# Minibinder variants against bacterial Immunity protein 70

Our target is Immunity protein 70, from bacteria.

Here is its sequence: MAVGFKVGFLWYQIGSGDFLHCFFSTVAVNLENNSWGSRFPLIMNQLYQGSLESENVSKALIELNTIKEELRKISPNKVIWDIDDIKKLPPWGDNISKDITDLSNYFVTSDGEDFLTLFKHALEKSQELGLPIEIESL

And here is the minibinder we start from: QSPRKTGFVAEYRPPDDPENRPKLARVTLDEDQDPDRITIEFPPQDPDNPIDEAAFRAFVVEELREYLQ

Modelled complex:
């Protein structure tokens, strides 16, 4: 089952729900000291719970930029597949492209796009259109 | 990326589908961003659940008029 960002009729393909949870788990553990949403409540709480209203997108873009800048300083081996079972490893293990240098470029969508770039574009479109950004399953 | 063409993926949920299944296709506007002159690239279709291309196009044109122009 695939998940994506939805802004009105626009669809931004992410990947599996487990992949998306991996990104949020990695942020929570590495950047929020296991205190989910303590630093990035718009992304970690509101958007991950399903939707974020467009009037909050400017602040969410600031959160996302901070996430990207801090993830740039963190080795890919610090990825957390599932915060609810810290011993689980990603299905691909440590078999990653040598072009991946840190956690800021670790996440690649099922369509082969850089996840953080896609995320930024979806937020920007939510702001442009004045429509909520949603996470939905197909 | 041409500054005269814009492409995006559109989601359409046919109102007559009791399972509310989404249909996705890539839409490109021409250099004038005219909703009536869009190109739609439909993916390979499931013959048991094909996209109604005319309905998809009509939906996208109306959404573009409301939200993008």
């Amino acid at each position: 089952m695939a998940v994506g960002f939805k802004v009105g009729f626009l669809w931004y393909q992410i990947g599996s729900g487990d992949f998306l949870h991996c990104f949020f788990s990695t942020v929570a553990v590495n950047l929020e000291n296991n205190s989910w949403g303590s630093r990035f409540p718009l992304i970690m709480n509101q958007l991950y719970q399903g939707s974020l209203e467009s009037e909050n997108v400017s602040k969410a873009l600031i959160e996302l930029n901070t996430i990207k800048e801090e993830l740039r300083k963190i080795s890919p081996n610090k990825v957390i597949w599932d915060i609810d079972d810290i011993k689980k490893l990603p299905p691909w293990g440590d078999n990653i492209s040598k072009d991946i240098t840190d956690l800021s470029n670790y996440f690649v969508t099922s369509d082969g796009e850089d996840f953080l770039t896609l995320f930024k574009h979806a937020l920007e479109k939510s702001q442009e259109l004045g429509l909520p950004i949603e996470i939905e399953s197909l | 990326q041409s500054p005269r063409k814009t492409g995006f993926v559109a989601e359409y949920r046919p109102p007559d589908d009791p399972e509310n299944r989404p249909k996705l296709a890539r839409v490109t506007l021409d250099e004038d961003q005219d909703p009536d002159r869009i190109t739609i690239e439909f993916p390979p279709q499931d013959p048991d659940n094909p996209i109604d291309e005319a309905a998809f196009r009509a939906f996208v044109v109306e959404e573009l008029r409301e939200y993008l122009q």

Every structure here is a computer model, and every effect on binding is predicted from those models rather than measured.

## Design 1: A10Y

We begin in the binder's first strand, where A10Y replaces a methyl group with an aromatic ring. The starting design cannot be placed reliably on the target, so we cannot say what the alanine touches. Where A10Y is made, predicted affinity slips. The variant has no dependable placement either, leaving no contacts to explain the loss. The start remains the running best.

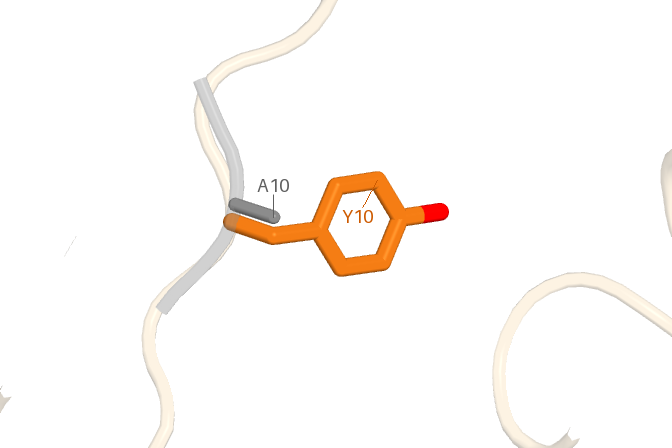
A10Y, with the old binder laid onto the new pose, the old side chain gray and the new one orange; target residues, blue in close-ups, are too distant to be drawn here. Here and below, any dashes link polar atoms that lie close in one sampled model; the text counts only contacts that most of the models share.

## Design 2: E63F

Over in the binder's helix, E63F trades a glutamate with unknown partners for a hydrophobic ring. The status of E63F: predicted affinity is diminished versus the running best. The binding geometry stays uncertain, so we get no structural reason.

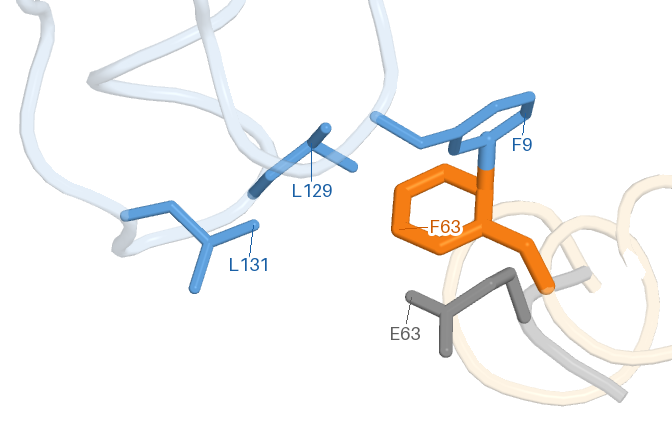
E63F, with target residues F9, L129 and L131.

## Design 3: Y67V

One helical turn along, Y67V shrinks a tyrosine, whose contacts are also undefined, to a small branched side chain. If this mutation were made, binding would probably be about the same. The model still cannot position the binder with confidence, and we keep the tyrosine.

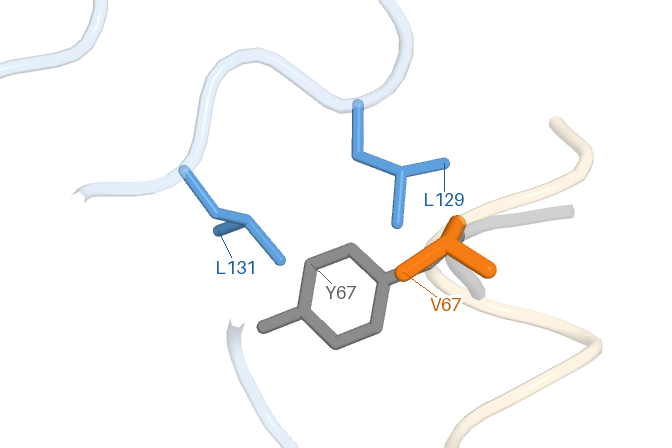
Y67V, with target residues L129 and L131.

## Design 4: L64Y

Staying in the helix, L64Y puts a larger, hydroxyl-bearing ring in place of a leucine whose partners we cannot assign. Given L64Y, predicted binding drops. Without a trustworthy complex, the cause remains open.

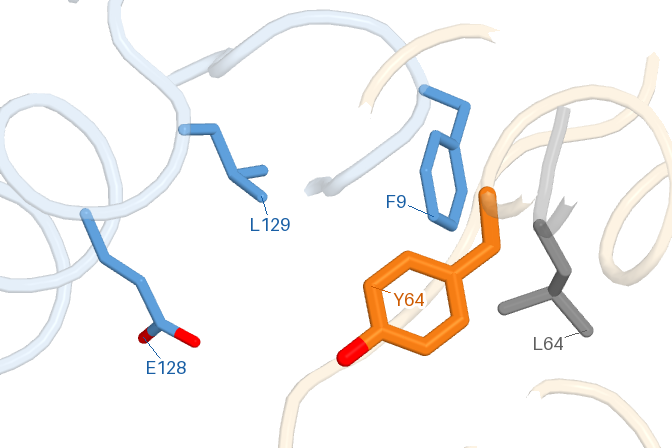
L64Y, with target residues F9, E128 and L129.

## Design 5: P22F

Now to a binder loop, where P22F exchanges a proline, again without known contacts, for phenylalanine. With this mutation, computed affinity falls. Proline restricts the backbone, so replacing it could loosen the loop, but there is no reliable interface to tell us why this design loses.

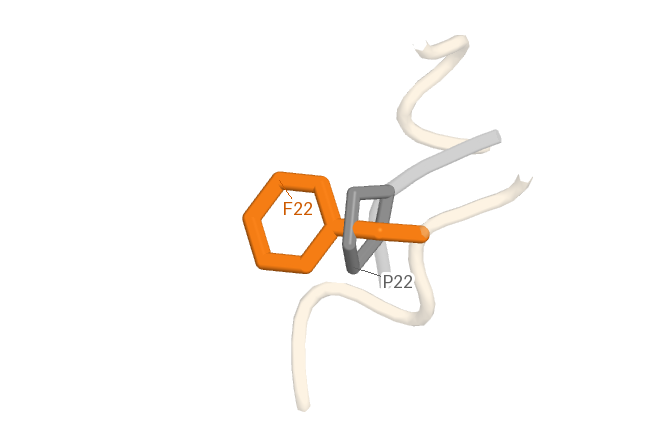
P22F, with the old binder laid onto the new pose and no target residue near enough to draw.

## Design 6: A10L/L24K

This design enlarges A10 in the binder's first strand and puts a positive charge in place of L24 in its second. Neither old residue has defined contacts. For A10L/L24K, the verdict is lower predicted affinity than the running best. The placement is still unresolved, and we cannot divide the blame between the mutations.

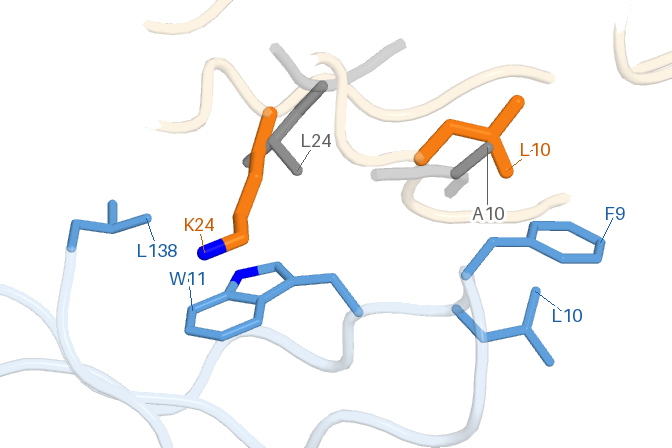
A10L/L24K, with target residues F9, L10, W11 and L138.

## Design 7: E11V

Still working from the start, E11V replaces a charged residue of the first strand, its partners unknown, with a hydrophobic one. If E11V were made, binding would probably be improved, and this becomes the running best.

We now have a complex we can read. Binder V11 rests against target K6 and F9, and its backbone hydrogen-bonds to the backbone of that phenylalanine. Valine favors strand geometry and is much less costly to bury than glutamate, which plausibly helps the binder's strand lie alongside the target chain.

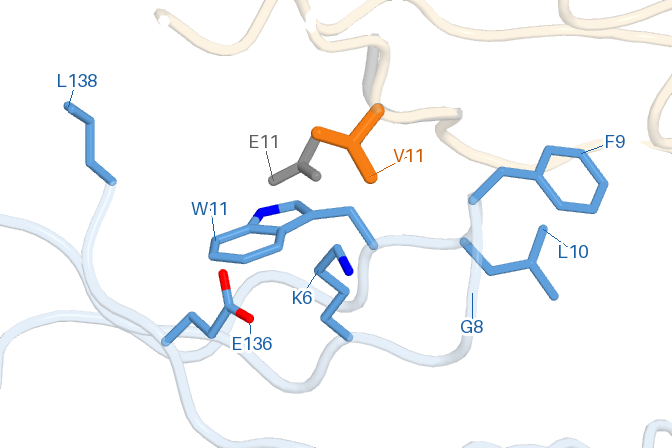
E11V, with target residues including K6, F9, W11 and L138.

## Design 8: F8S

On the same strand, binder F8 lies against target F9 and L10, and F8S cuts it down to a small polar side chain. Given F8S, modelled binding drops sharply. The binder no longer has a dependable position, which suggests that the ring supplies hydrophobic contact needed to hold the strand in place.

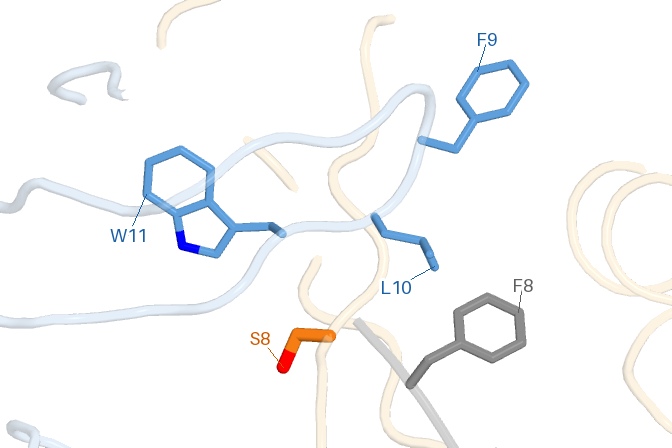
F8S, with target residues F9, L10 and W11.

## Design 9: L24Y

In the second strand, binder L24 touches target W11, and L24Y offers that tryptophan an aromatic neighbor. Where this mutation is made, predicted affinity plunges. The placement becomes uncertain again. One reading is that a long, rigid tyrosine cannot fit the space that leucine occupies.

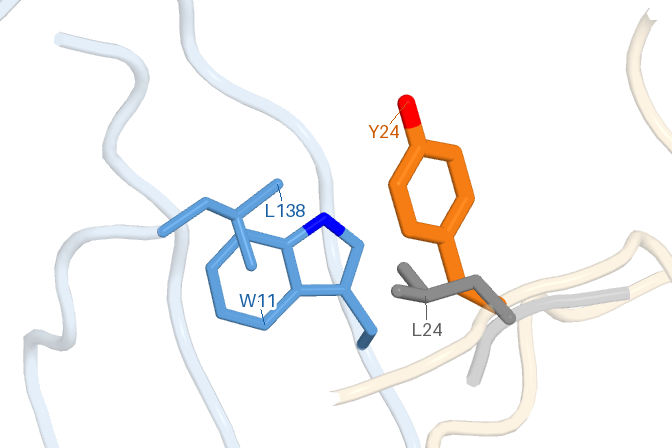
L24Y, with target residues W11 and L138.

## Design 10: V9M

Binder V9 also leans on target W11, and their backbones are hydrogen-bonded. V9M makes the side chain longer and more flexible. Its status: predicted affinity is roughly retained from the running best, which stays as it is. Methionine keeps both the bond and the packing, so the backbone may matter more here than the exact side chain.

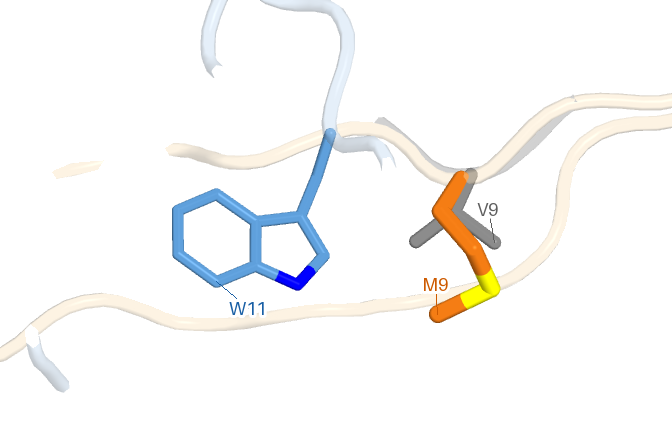
V9M, with target residue W11.

## Design 11: V11L

We return to binder V11, which sits against target K6 and F9, and add a carbon with V11L. Were this mutation made, binding would be expected to improve greatly. It is carried forward as the running best.

The leucine preserves the backbone hydrogen bond to target F9, while its packing shifts to target W11 and L138. Next door, binder A10 comes into contact with target F9. The likely advantage is reach: leucine branches farther from the backbone and can meet hydrophobic surface that valine misses.

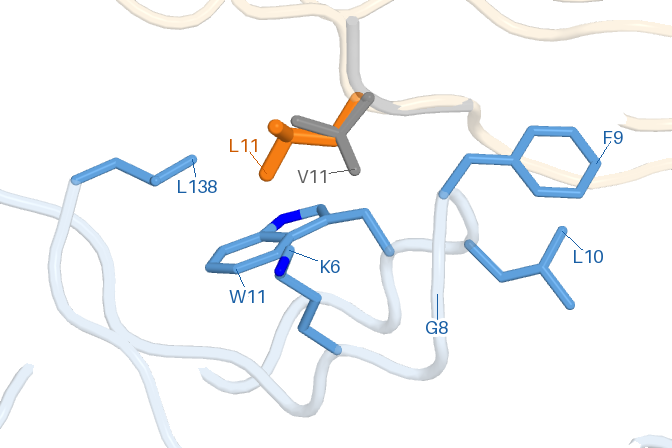
V11L, with target residues including K6, F9, W11 and L138.

## Design 12: F59D

From the helix, binder F59 meets target F9. F59D substitutes a short, negatively charged side chain. Given this mutation, predicted binding falls steeply. The aspartate makes no consistent contact with the target. Presumably we have removed part of the hydrophobic cover over target F9, and aspartate is a poor helix former as well.

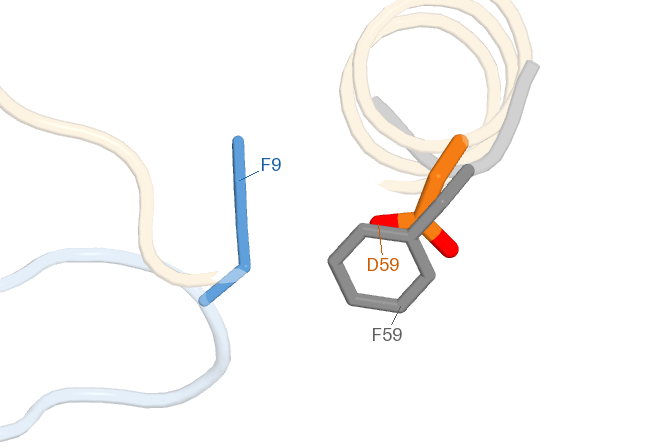
F59D, with target residue F9.

## Design 13: P22A

In the running best, the binder's loop residue P22 touches target L138, and P22A removes its ring. With P22A, computed affinity is essentially preserved, and the proline stays. Alanine reaches the same target leucine. A small nonpolar group seems sufficient, so the earlier loss with P22F may reflect bulk more than lost rigidity, although that was a different background.

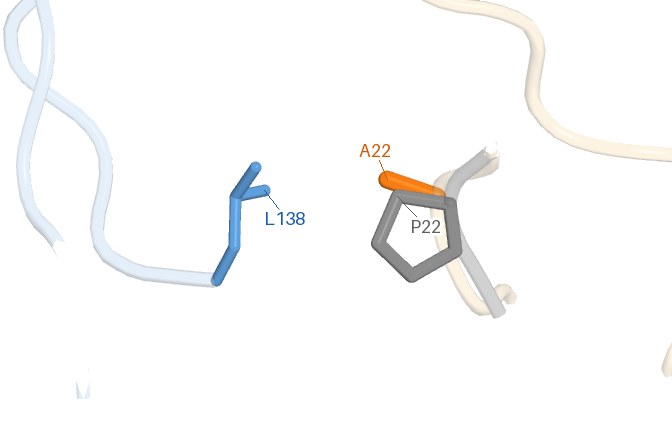
P22A, with target residue L138.

## Design 14: F8Y

F8Y adds just a hydroxyl to the binder ring that lies against target F9 and L10. The verdict on F8Y is reduced predicted affinity relative to the running best. Tyrosine keeps the contact with target L10 but loses target F9. Perhaps the ring shifts to accommodate its polar tip, preserving only part of the packing that phenylalanine provides.

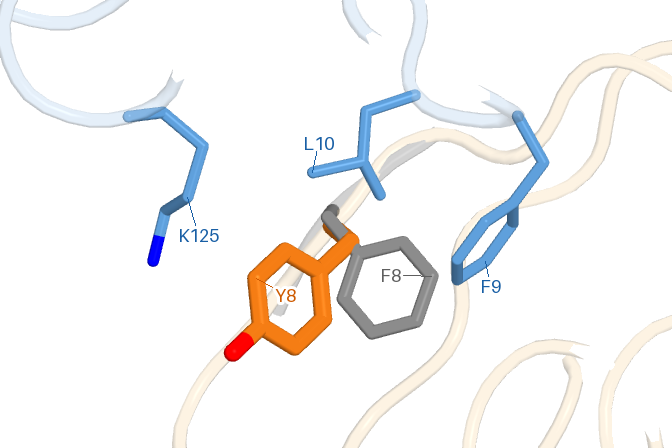
F8Y, with target residues F9, L10 and K125.

## Design 15: L24Y

Here L24Y is made in the binder carrying L11, where L24 touches both target W11 and L138. In this setting, binding would probably be severely compromised. Once more the complex cannot be modelled with confidence. The same result in both backgrounds strengthens the inference that tyrosine fits this position poorly.

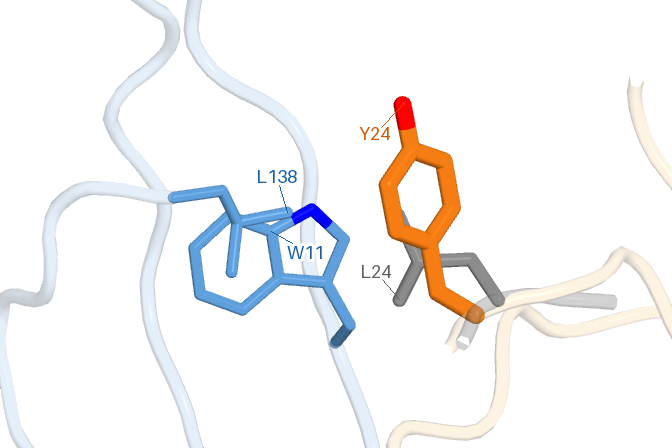
L24Y, with target residues W11 and L138.

## Design 16: R13N/E63F

The binder's loop residue R13 forms a salt bridge with target E136, while E63 in its helix rests against target F9. R13N/E63F removes both binder charges. Given the pair, predicted binding drops a long way, and no reliable placement remains. Asparagine cannot form the salt bridge, but E63F was already unfavorable alone in the starting design, so either mutation or both could be responsible.

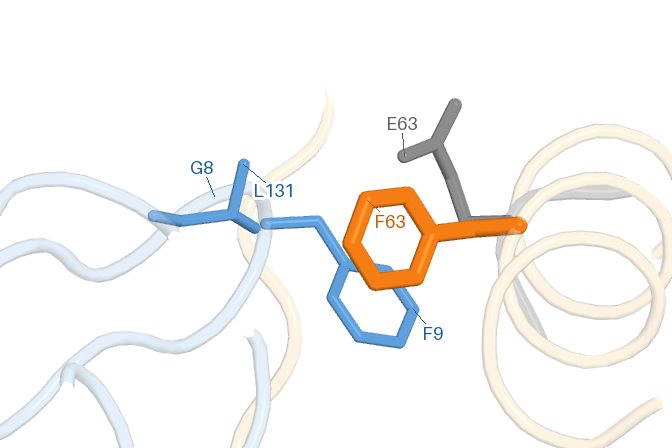
The E63F mutation, with target residues G8, F9 and L131.

## Design 17: K5L/V9T

K5L makes a binder loop residue hydrophobic where the lysine has no lasting target contact. Alongside it, V9T introduces a hydroxyl at the strand position paired with target W11. Where K5L/V9T is made, predicted affinity climbs, and both mutations join the running best.

Binder L5 now nestles against target L10 and K125, while binder T9 keeps the valine's interactions. Nearby, binder P3 meets target E128 and L129, and the backbone of binder R4 hydrogen-bonds to target K125, although binder A10 loses touch with target F9. It looks as though the loop settles onto the target's helix. That hints at a role for the leucine, but neither mutation is tested alone, so the credit belongs to the pair.

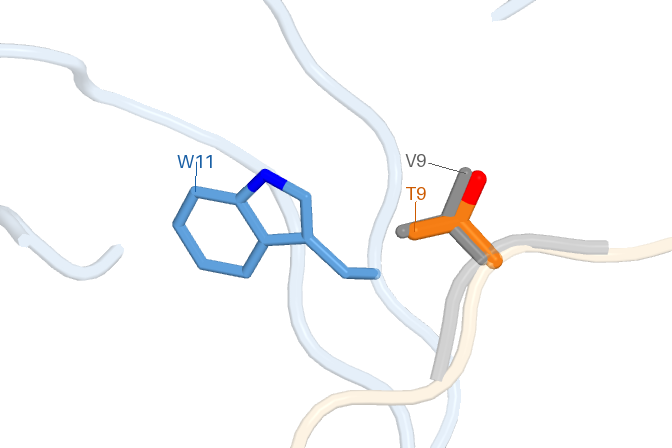
The V9T mutation, with target residue W11.

## Design 18: P3Y/E63W

P3Y/E63W installs large aromatics at binder P3, which touches target E128 and L129, and at binder E63, which touches target F9. The status of this pair: predicted affinity is diminished versus the running best.

The new tyrosine finds no steady partner, while the tryptophan lies against target G8 and F9. Binder A10 and V60 gain contact with target F9 as binder Y67 loses it, and binder R13 adds a hydrogen bond to the backbone of target S137. The lost proline contacts, or crowding by the tryptophan, may outweigh those gains; we cannot separate the effects.

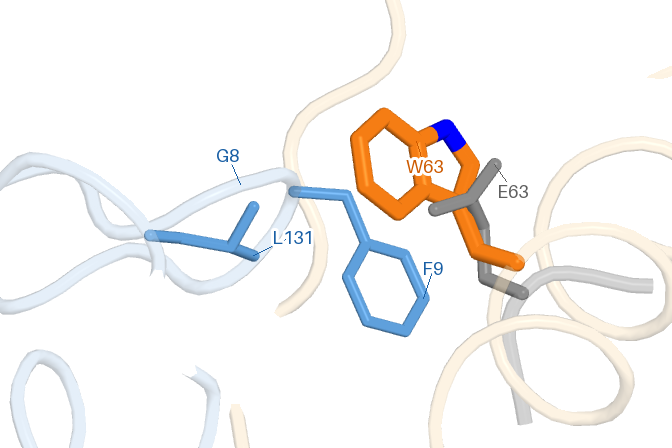
The E63W mutation, with target residues G8, F9 and L131.

## Design 19: Y67I

Near the end of the helix, binder Y67 contacts target F9, L129 and L131. Y67I swaps its ring for a compact aliphatic side chain. If Y67I were made, binding would probably be improved, and we carry it forward.

Isoleucine keeps target F9 and L129 but gives up L131. Elsewhere, the backbone of binder R4 hydrogen-bonds to target E128, binder A10 regains target F9, and binder R13 bonds to the backbone of target S137. Meanwhile, binder L5 parts from target L10, and binder L24 from target L138. The smaller residue may let the whole binder seat itself more favorably. Valine made little difference here earlier, perhaps because that binder had no settled interface to adjust.

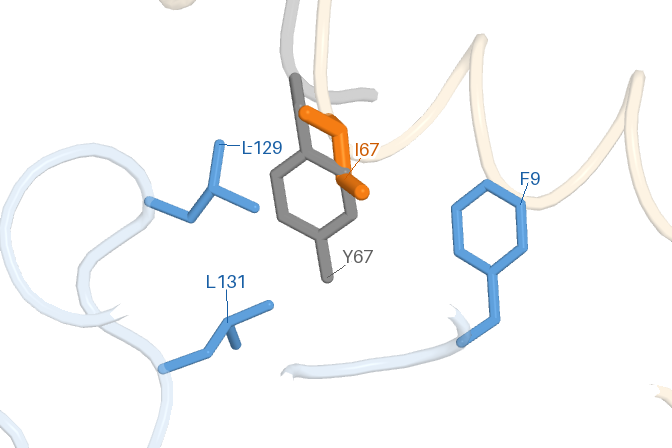
Y67I, with target residues F9, L129 and L131.

## What this target wants from a binder

The best overall is design 19, which carries K5L/V9T/E11L/Y67I relative to the start. It is predicted to bind far better than the start, with a confidently modelled interface.

Here is its sequence: QSPRLTGFTALYRPPDDPENRPKLARVTLDEDQDPDRITIEFPPQDPDNPIDEAAFRAFVVEELREILQ

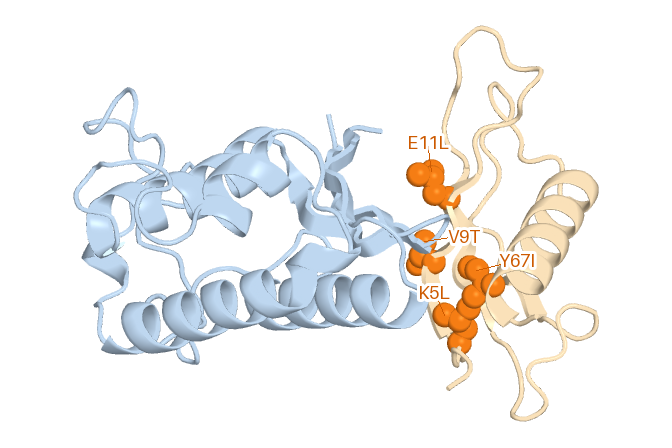
The whole final complex, with the target pale blue, the binder pale orange and the side chains that differ from the start as orange spheres.

The predictions favor a binder strand that hydrogen-bonds to the backbone of target F9 and W11, surrounded by well-fitted hydrophobic side chains. At binder position 11, leucine is preferred to valine, and valine to glutamate; in the final model it reaches target K6, W11 and L138. Binder position 8 favors phenylalanine and position 24 leucine. Binder position 9 is more forgiving, accommodating valine, methionine or threonine, and position 22 accepts proline or alanine.

The binder's helix gathers around target F9 through F59, V60, E63, L64 and I67. Here the predictions favor keeping the ring at 59 and using isoleucine at 67. At the edges, the best model has binder P3, R4 and L5 along the target's helix and binder R13 paired with target E136, though their individual contributions are not isolated.

As for what to avoid, the predictions argue most strongly against serine at binder position 8, aspartate at 59 and tyrosine at 24, and even an added hydroxyl at 8 has a cost. Larger residues at binder positions 3, 10, 22, 63 and 64 also look unfavorable, though that evidence comes from paired mutations or uncertain complexes. In these models, the target favors hydrophobic side chains of a suitable shape over sheer bulk.